The target is the bacterial HTH-type transcriptional regulator YidP.

Target sequence: MIYKSIADRLRLRLNSADFAIGSPLPGEKKLAEEFGVARMTIRKAIDLLVDWGLVVRRHGSGTYVARKDVHHENQQSDRPGGSAAQAG

Starting antibody Fv, with heavy and light chains each numbered sequentially: VH: EVQLVQSGAEVKKPGESLKISCKGSGYSFAEYHIGWVRQMPGKGLEWMGYILAAGSVIRYSEKFKVQVTISADKSISTAYLQWSSLKASDTAMYYCARKLDELAAGSAFDVWGQGTLVTVSS VL: DIVMTQTPLSLSVTPGQPASISCRSSQSYKGFLNVDTLHWYLQKPGQSPQLLIYEVSNRFSGVPDRFSGSGSGTDFTLKISRVEAEDVGVYYCMQADVRLNTFGQGTKVEIK

Co-folded model of the target and the binder:
């Protein structure tokens, strides 16, 4: 599922040191352009992040980081061990 | 094995139409971007545009936007490049190529077709 | 419009010696994902292009470790530590921004 892969990529980005709780995400249109996908695909990806409790939508204001996974700093939990492709 | 297989070489006259194909196999075709790249004889590579069949997303280089049509038929895992009226200056090698990473438009092209040589002459 | 400029346009290299190719973009691009989307390809004589390096410095599967990439922002470099006969061909950089993919003009590498 394309939107699940995007949600995973966004989760990794939002957990980086560049983002804090309360940081805004770009709008859905801008993210759709950046990924080269339909806007609805981005919306589904953000809905997953909301369901996971990682972001929150604020009416009329946008989408914001709500929680970060601080205990994963020394683990690559989203990738298989050293034999897996690092790009994915 | 992930492969892109293109249709065979074409010899055409100016003013004729043409549609060339790129068939993907060994992966989930509709979920990866396919780009088209032109190489004129003795020249470098020029990106023409890409398509993502999932969600029907198409982007063109400004240079090619009105000169070609990019399309896909996901039921047969095939992307297309089409001209309504060929010119002699369309003589070139045309490659299709798949984007490496999960749908990101900014990723590299990791799998390339063998190329389709199009010759347009009187 | 983004312009990619490669230098030199042509290299003639004695086997075993290093080679270095520069790629400069007219604009910097990283986007939300915060990666430089600068990639390197090799087109060997009579063949389709093949991916060498993606996202500046990552070698693609099967690419020998004598190839390395570096740079950031608008300035990027591909290095071949010891050129071999099989490395002959035209090297292209490509920058992929949000809507466009732009190739450099190419650098032809030959053995002398």
């Amino acid at each position: 599922m394309i939107y699940k892969s995007i949600a995973d990529r966004l989760r990794l980005r939002l957990n980086s040191a560049d983002f804090a709780i309360g940081s805004p995400l770009p709008g859905e249109k801008k993210l759709a352009e950046e990924f080269g996908v339909a806007r609805m695909t981005i919306r589904k990806a953000i809905d997953l992040l909301v369901d996971w409790g990682l972001v929150v939508r604020r009416h009329g204001s946008g989408t914001y980081v709500a929680r970060k996974d601080v205990h994963h700093e020394n683990q690559q939990s989203d990738r298989p061990g050293g034999s897996a492709a690092q790009a994915g | 094995e992930v492969q892109l297989v293109q249709s065979g070489a074409e010899v055409k006259k100016p003013g004729e139409s043409l549609k060339i194909s790129c068939k993907g196999s060994g992966y989930s075709f509709a979920e990866y971007h396919i780009g088209w790249v032109r190489q004129m004889p003795g020249k470098g590579l020029e990106w023409m545009g890409y398509i993502l069949a999932a969600g029907s997303v198409i982007r063109y280089s400004e240079k090619f936007k009105v000169q070609v049509t990019i399309s896909a038929d996901k039921s047969i895992s095939t992307a297309y490049l089409q001209w309504s009226s060929l010119k002699a200056s369309d003589t070139a090698m045309y490659y299709c190529a798949r984007k490496l990473d999960e749908l990101a438009a900014g990723s590299a092209f990791d799998v390339w077709g063998q190329g389709t040589l199009v010759t347009v002459s009187s | 419009d983004i312009v990619m400029t490669q230098t030199p346009l042509s290299l003639s290299v004695t086997p075993g010696q290093p080679a270095s190719i520069s790629c400069r973009s007219s604009q910097s691009y990283k986007g939300f994902l915060n990666v430089d989307t600068l990639h390197w390809y090799l087109q060997k004589p009579g063949q389709s292009p093949q991916l060498l390096i993606y996202e500046v410095s990552n070698r693609f599967s099967g690419v020998p470790d004598r190839f390395s990439g570096s740079g950031s922002g608008t300035d990027f470099t591909l290095k071949i530590s010891r050129v071999e006969a099989e490395d002959v061909g035209v090297y292209y950089c490509m920058q992929a921004d949000v809507r466009l993919n732009t190739f450099g003009q190419g650098t032809k590498v030959e053995i002398k």

All structures and binding effects described here are predicted by computation, not measured.

What happens when light F32V puts a small branched side chain in CDR-L1?

The variant ranks worse than the starting design, which remains the reference. Light F32 nestles among target L10, R13, L14, F19, P26 and L31, while its backbone hydrogen-bonds to R13 and E34. Valine is probably too small for this largely hydrophobic pocket, although the modelled complex is too uncertain to show its contacts.

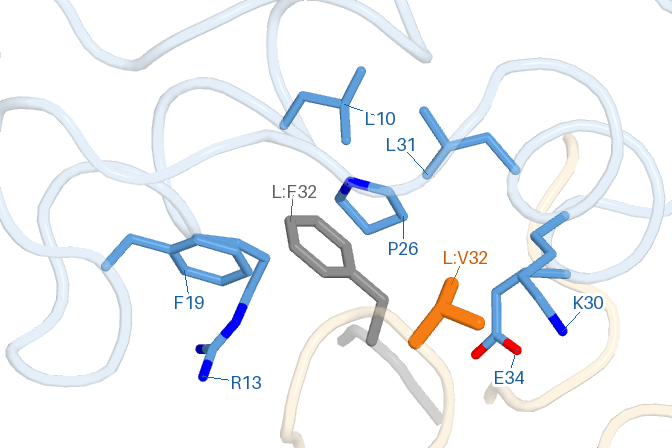
Light F32V is shown with the old side chain in gray, the new one in orange, and target residues including L10, F19 and L31 in blue. Only one of the repeated predictions is pictured each time, with dashes for its possible hydrogen bonds; a bond that most other predictions lack is treated as absent in the text.

How does light V98P, in CDR-L3, compare with the reference?

Computed binding goes up, and this variant becomes the reference. Proline rests against target E34 just as valine does, and light N34 loses a hydrogen bond to target D18. The contacts do not explain the gain; proline may steady the loop by restricting its backbone.

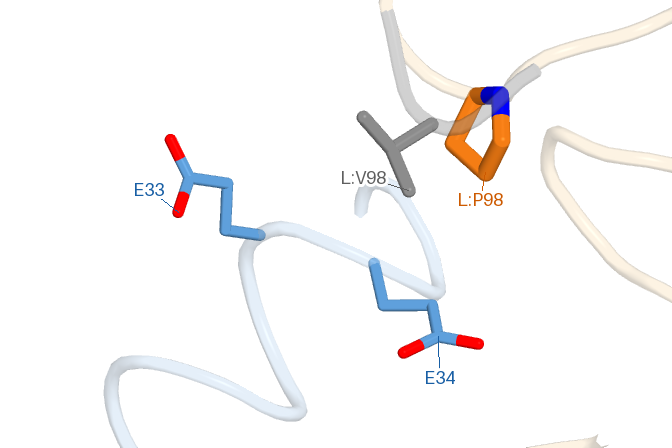
Light V98P appears beside target E33 and E34, with the old binder overlaid on the new pose.

What does shortening an acidic CDR-H1 side chain with heavy E31D do?

The ranking is essentially unchanged, so the reference keeps glutamate. Heavy E31 lies against target I2, which the shorter aspartate only grazes. That contact seems to contribute little.

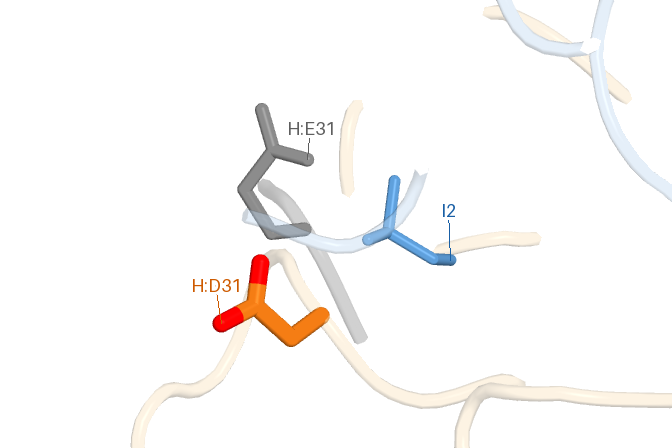
Heavy E31D is shown next to target I2.

What follows when light F32Y adds a hydroxyl to the ring?

This replacement is expected to hurt. Tyrosine keeps the backbone hydrogen bonds and most pocket contacts, but no longer meets target L14. Light L33 also loses a backbone hydrogen bond to target E34, though light N34 regains its bond to target D18. A polar hydroxyl may sit poorly in these nonpolar surroundings.

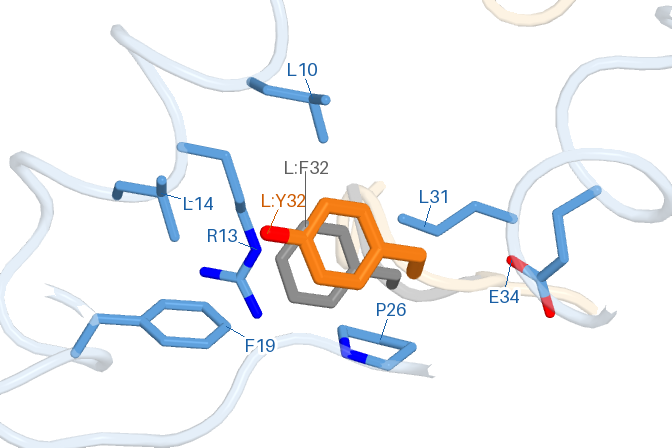
Light F32Y is drawn among target L10, R13, L14, F19, P26, L31 and E34.

How does leucine fare at the same position, in light F32L?

It ranks far worse. Where phenylalanine has a well-defined seat, the leucine variant cannot be placed reliably. Taken with valine, this suggests that hydrophobicity alone is insufficient and that the pocket prefers a flat aromatic ring.

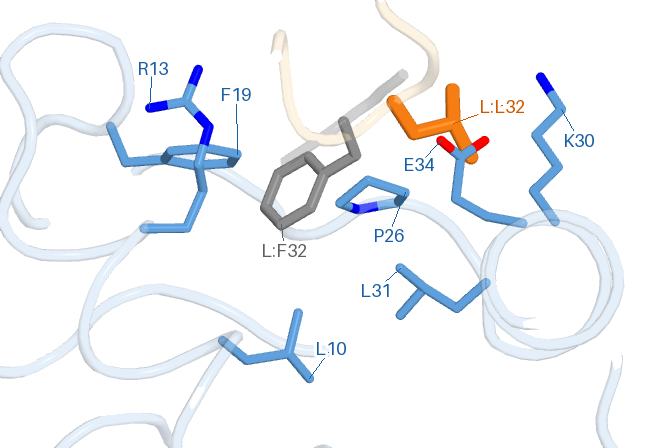
Light F32L is shown with target residues including L10, R13, F19 and L31.

What is the effect of heavy H33N in CDR-H1?

Computed binding goes down. Histidine hydrogen-bonds to the backbone of target G36, whereas asparagine only brushes F35 and G36. Heavy L52 also loses contact with target I2. Asparagine can form hydrogen bonds, but it probably lacks the reach or geometry for this one.

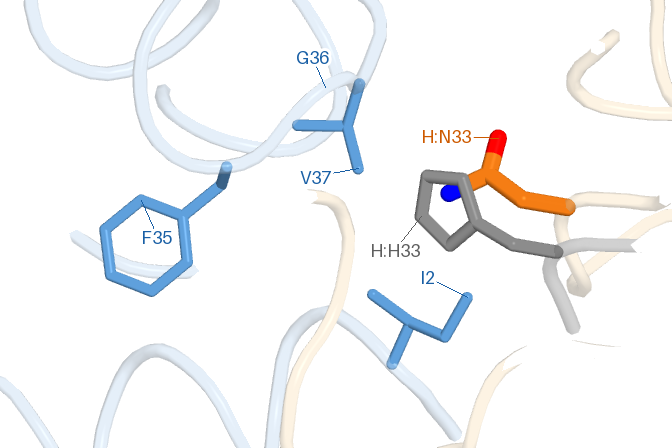
Heavy H33N appears with target I2, F35, G36 and V37.

Where does heavy L103Y, in CDR-H3, rank?

It ranks better and is carried forward. In the reference, leucine makes only glancing contact with target F35. Tyrosine lies against both E34 and F35 and hydrogen-bonds to E34. Meanwhile, heavy E102 gains contact with target S5, and heavy L52 leaves target I2. The larger, polar-tipped ring seems to reach surface that leucine leaves unused.

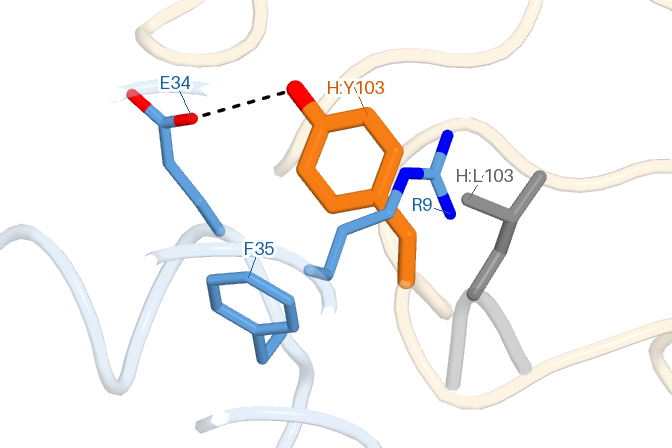
Heavy L103Y is shown near target R9, E34 and F35.

What happens when light G31T adds a side chain just before light F32?

The variant ranks worse. Threonine meets target E34 more fully than glycine does, but the binder shifts. Although heavy Y103 gains contact with target S5, heavy E102 loses it, heavy D101 loses its salt bridge to target R9, and light N34 leaves target R13. The local gain appears to disturb the wider fit.

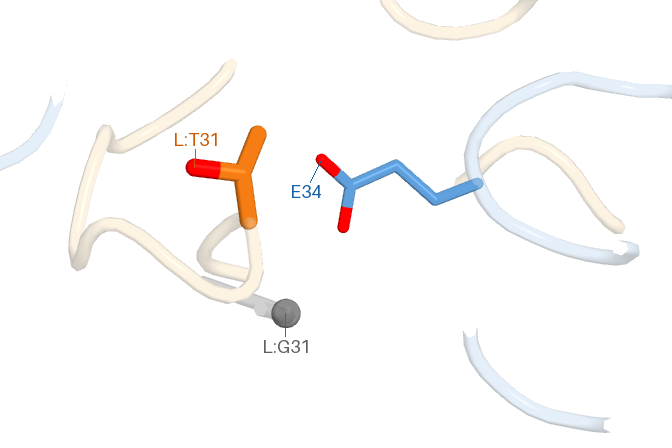
Light G31T is drawn beside target E34, with the old binder superimposed on the new pose.

And what of the smaller serine, in light G31S?

Computed binding falls sharply. Serine, like glycine, scarcely reaches target E34, and heavy E102 loses its contact with target S5. Such small differences do not account for the drop. The loop may need a backbone shape that glycine adopts most easily.

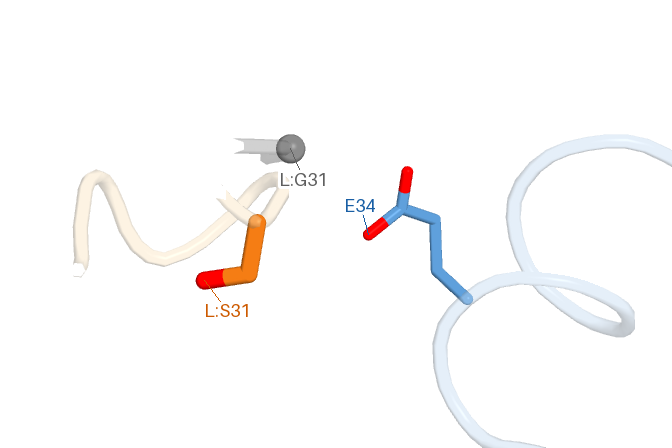
Light G31S and target E34 are shown with the old binder laid over the new pose.

How does the polar replacement light L33Q affect CDR-L1?

It is expected to hurt greatly. Leucine leans on target R13 and F35, while glutamine only skims R9 and R13. The salt bridge from heavy D101 to target R9 disappears, and heavy E102 trades its contact with target S5 for a backbone hydrogen bond to R9. A nonpolar side chain likely better suits the F35 ring and the hydrocarbon stretch of R13.

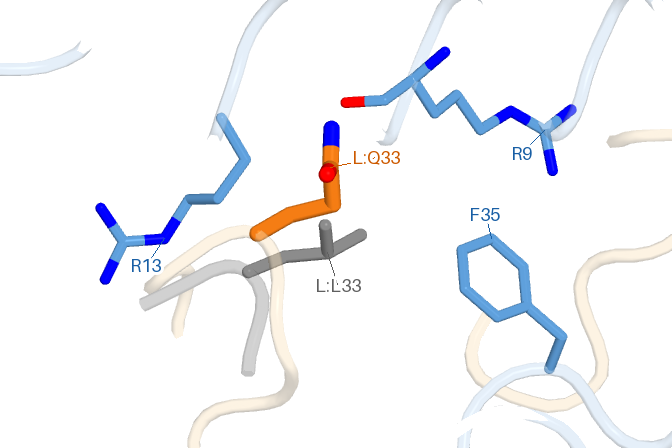
Light L33Q appears with target R9, R13 and F35.

What does one more carbon do in CDR-H2, with heavy V57L?

This variant ranks worse. Valine lies along target G36, V37 and A38, but leucine keeps only G36 and V37. The compact valine, which branches close to the backbone, seems a closer match for this target loop.

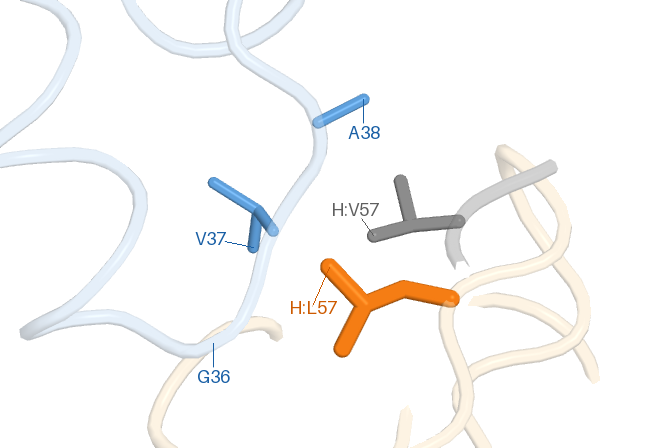
Heavy V57L is shown alongside target G36, V37 and A38.

What comes of exchanging a charge for a ring with heavy D101Y?

Computed binding stays about level, and the reference stands. The salt bridge to target R9 is lost, and tyrosine finds no lasting partner. Heavy E102 also leaves target S5. New contacts may compensate, as heavy L52, Y103 and A105 meet target I2, R9 and F35, respectively.

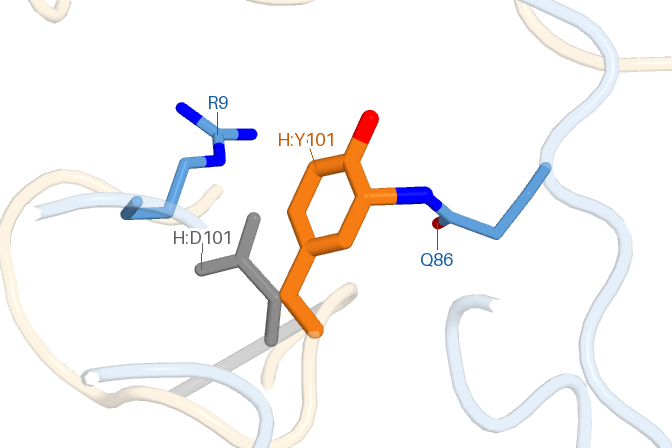
Heavy D101Y is drawn with target R9 and Q86, the old binder overlaid on the new pose.

How does the aromatic replacement light L33Y fare?

Computed binding goes down. Tyrosine keeps target R13 but exchanges F35 for D78 and R79, and the binder moves. Light Y29 and F32 gain contacts with target E34, and light P98 with target E33. However, heavy D101, heavy E102 and light N34 lose their links to target R9, S5 and R13, respectively. As with glutamine, giving up target F35 may be part of the cost.

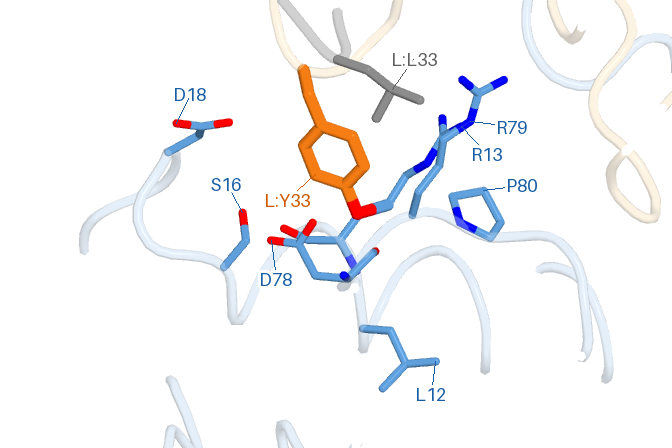
Light L33Y appears near target R13, D78 and R79, with the old binder superimposed on the new pose.

What does a hydrophobic side chain do in light G31I?

The variant ranks far worse. Isoleucine presses against target E34, which glycine hardly reaches, and the binder is displaced. Heavy D101 loses its salt bridge to target R9, while heavy E102 leaves target S5 and forms a backbone hydrogen bond to R9. Since small, polar and hydrophobic replacements all rank lower, the position appears to depend on having no side chain.

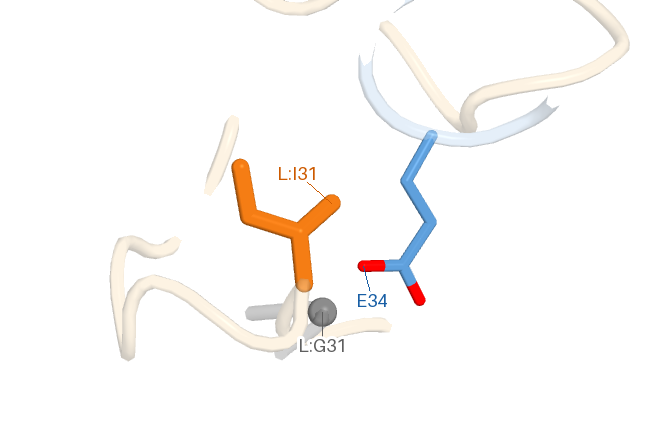
Light G31I is shown next to target E34.

What happens when heavy G55D replaces a glycine in CDR-H2?

The replacement is expected to help, and it joins the reference. Glycine has no stable contact here, whereas aspartate rests against target A38 and hydrogen-bonds to both its backbone and target T41. A carboxylate readily accepts hydrogen bonds from backbone amides and hydroxyls, which plausibly explains the gain.

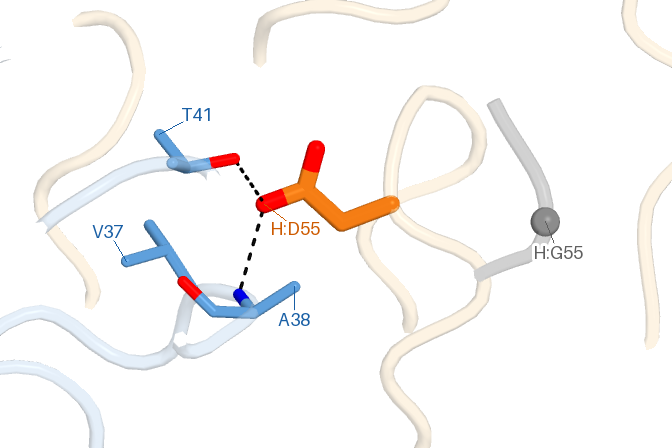
Heavy G55D is drawn with target V37, A38 and T41, the old binder laid over the new pose.

How does heavy E31D compare with this updated reference?

Again it ranks about the same and is not kept. Glutamate's contact with target I2 dwindles to a light touch with aspartate, apparently at little cost.

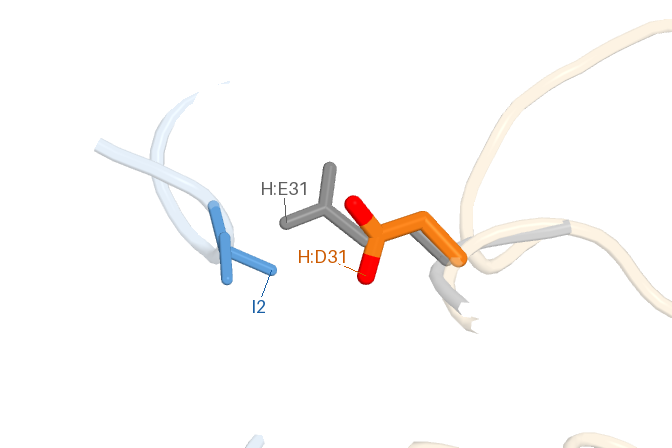
Heavy E31D appears beside target I2.

The best design of the series combines light V98P, heavy L103Y and heavy G55D. It ranks far better than the start, and its interface is predicted with moderate confidence.

Final sequence: VH: EVQLVQSGAEVKKPGESLKISCKGSGYSFAEYHIGWVRQMPGKGLEWMGYILAADSVIRYSEKFKVQVTISADKSISTAYLQWSSLKASDTAMYYCARKLDEYAAGSAFDVWGQGTLVTVSS VL: DIVMTQTPLSLSVTPGQPASISCRSSQSYKGFLNVDTLHWYLQKPGQSPQLLIYEVSNRFSGVPDRFSGSGSGTDFTLKISRVEAEDVGVYYCMQADPRLNTFGQGTKVEIK

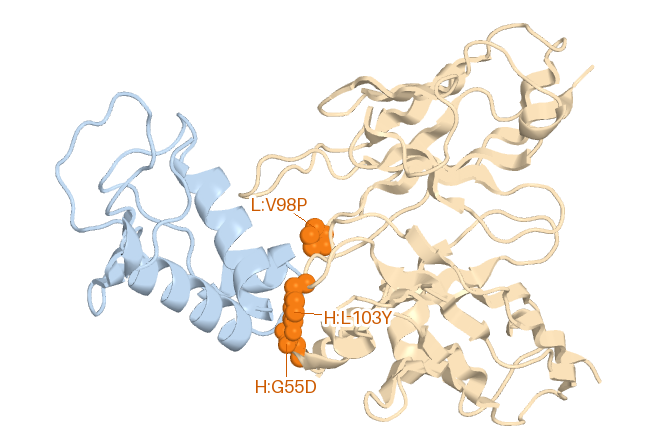
The whole final complex shows the target in pale blue and the binder in pale orange, with side chains that differ from the start as orange spheres.

Against YidP, the predictions favor a CDR-L1 with glycine at light 31, phenylalanine at light 32 in the hydrophobic pocket, and leucine at light 33 against target F35. Proline is preferred to valine at light 98, beside target E34. Along target G36 to T41, they favor a hydrogen-bonding histidine at heavy 33, an aspartate acceptor at heavy 55 and a compact valine at heavy 57. Heavy 103 does better with tyrosine, though its partners vary: in the final model it meets target I2, I6, V37 and T41.

Heavy 31 and heavy 101 tolerate the replacements tried. The predictions argue against adding a side chain at light 31, removing or hydroxylating the ring at light 32, putting glutamine or tyrosine at light 33, shortening heavy 33 and lengthening heavy 57.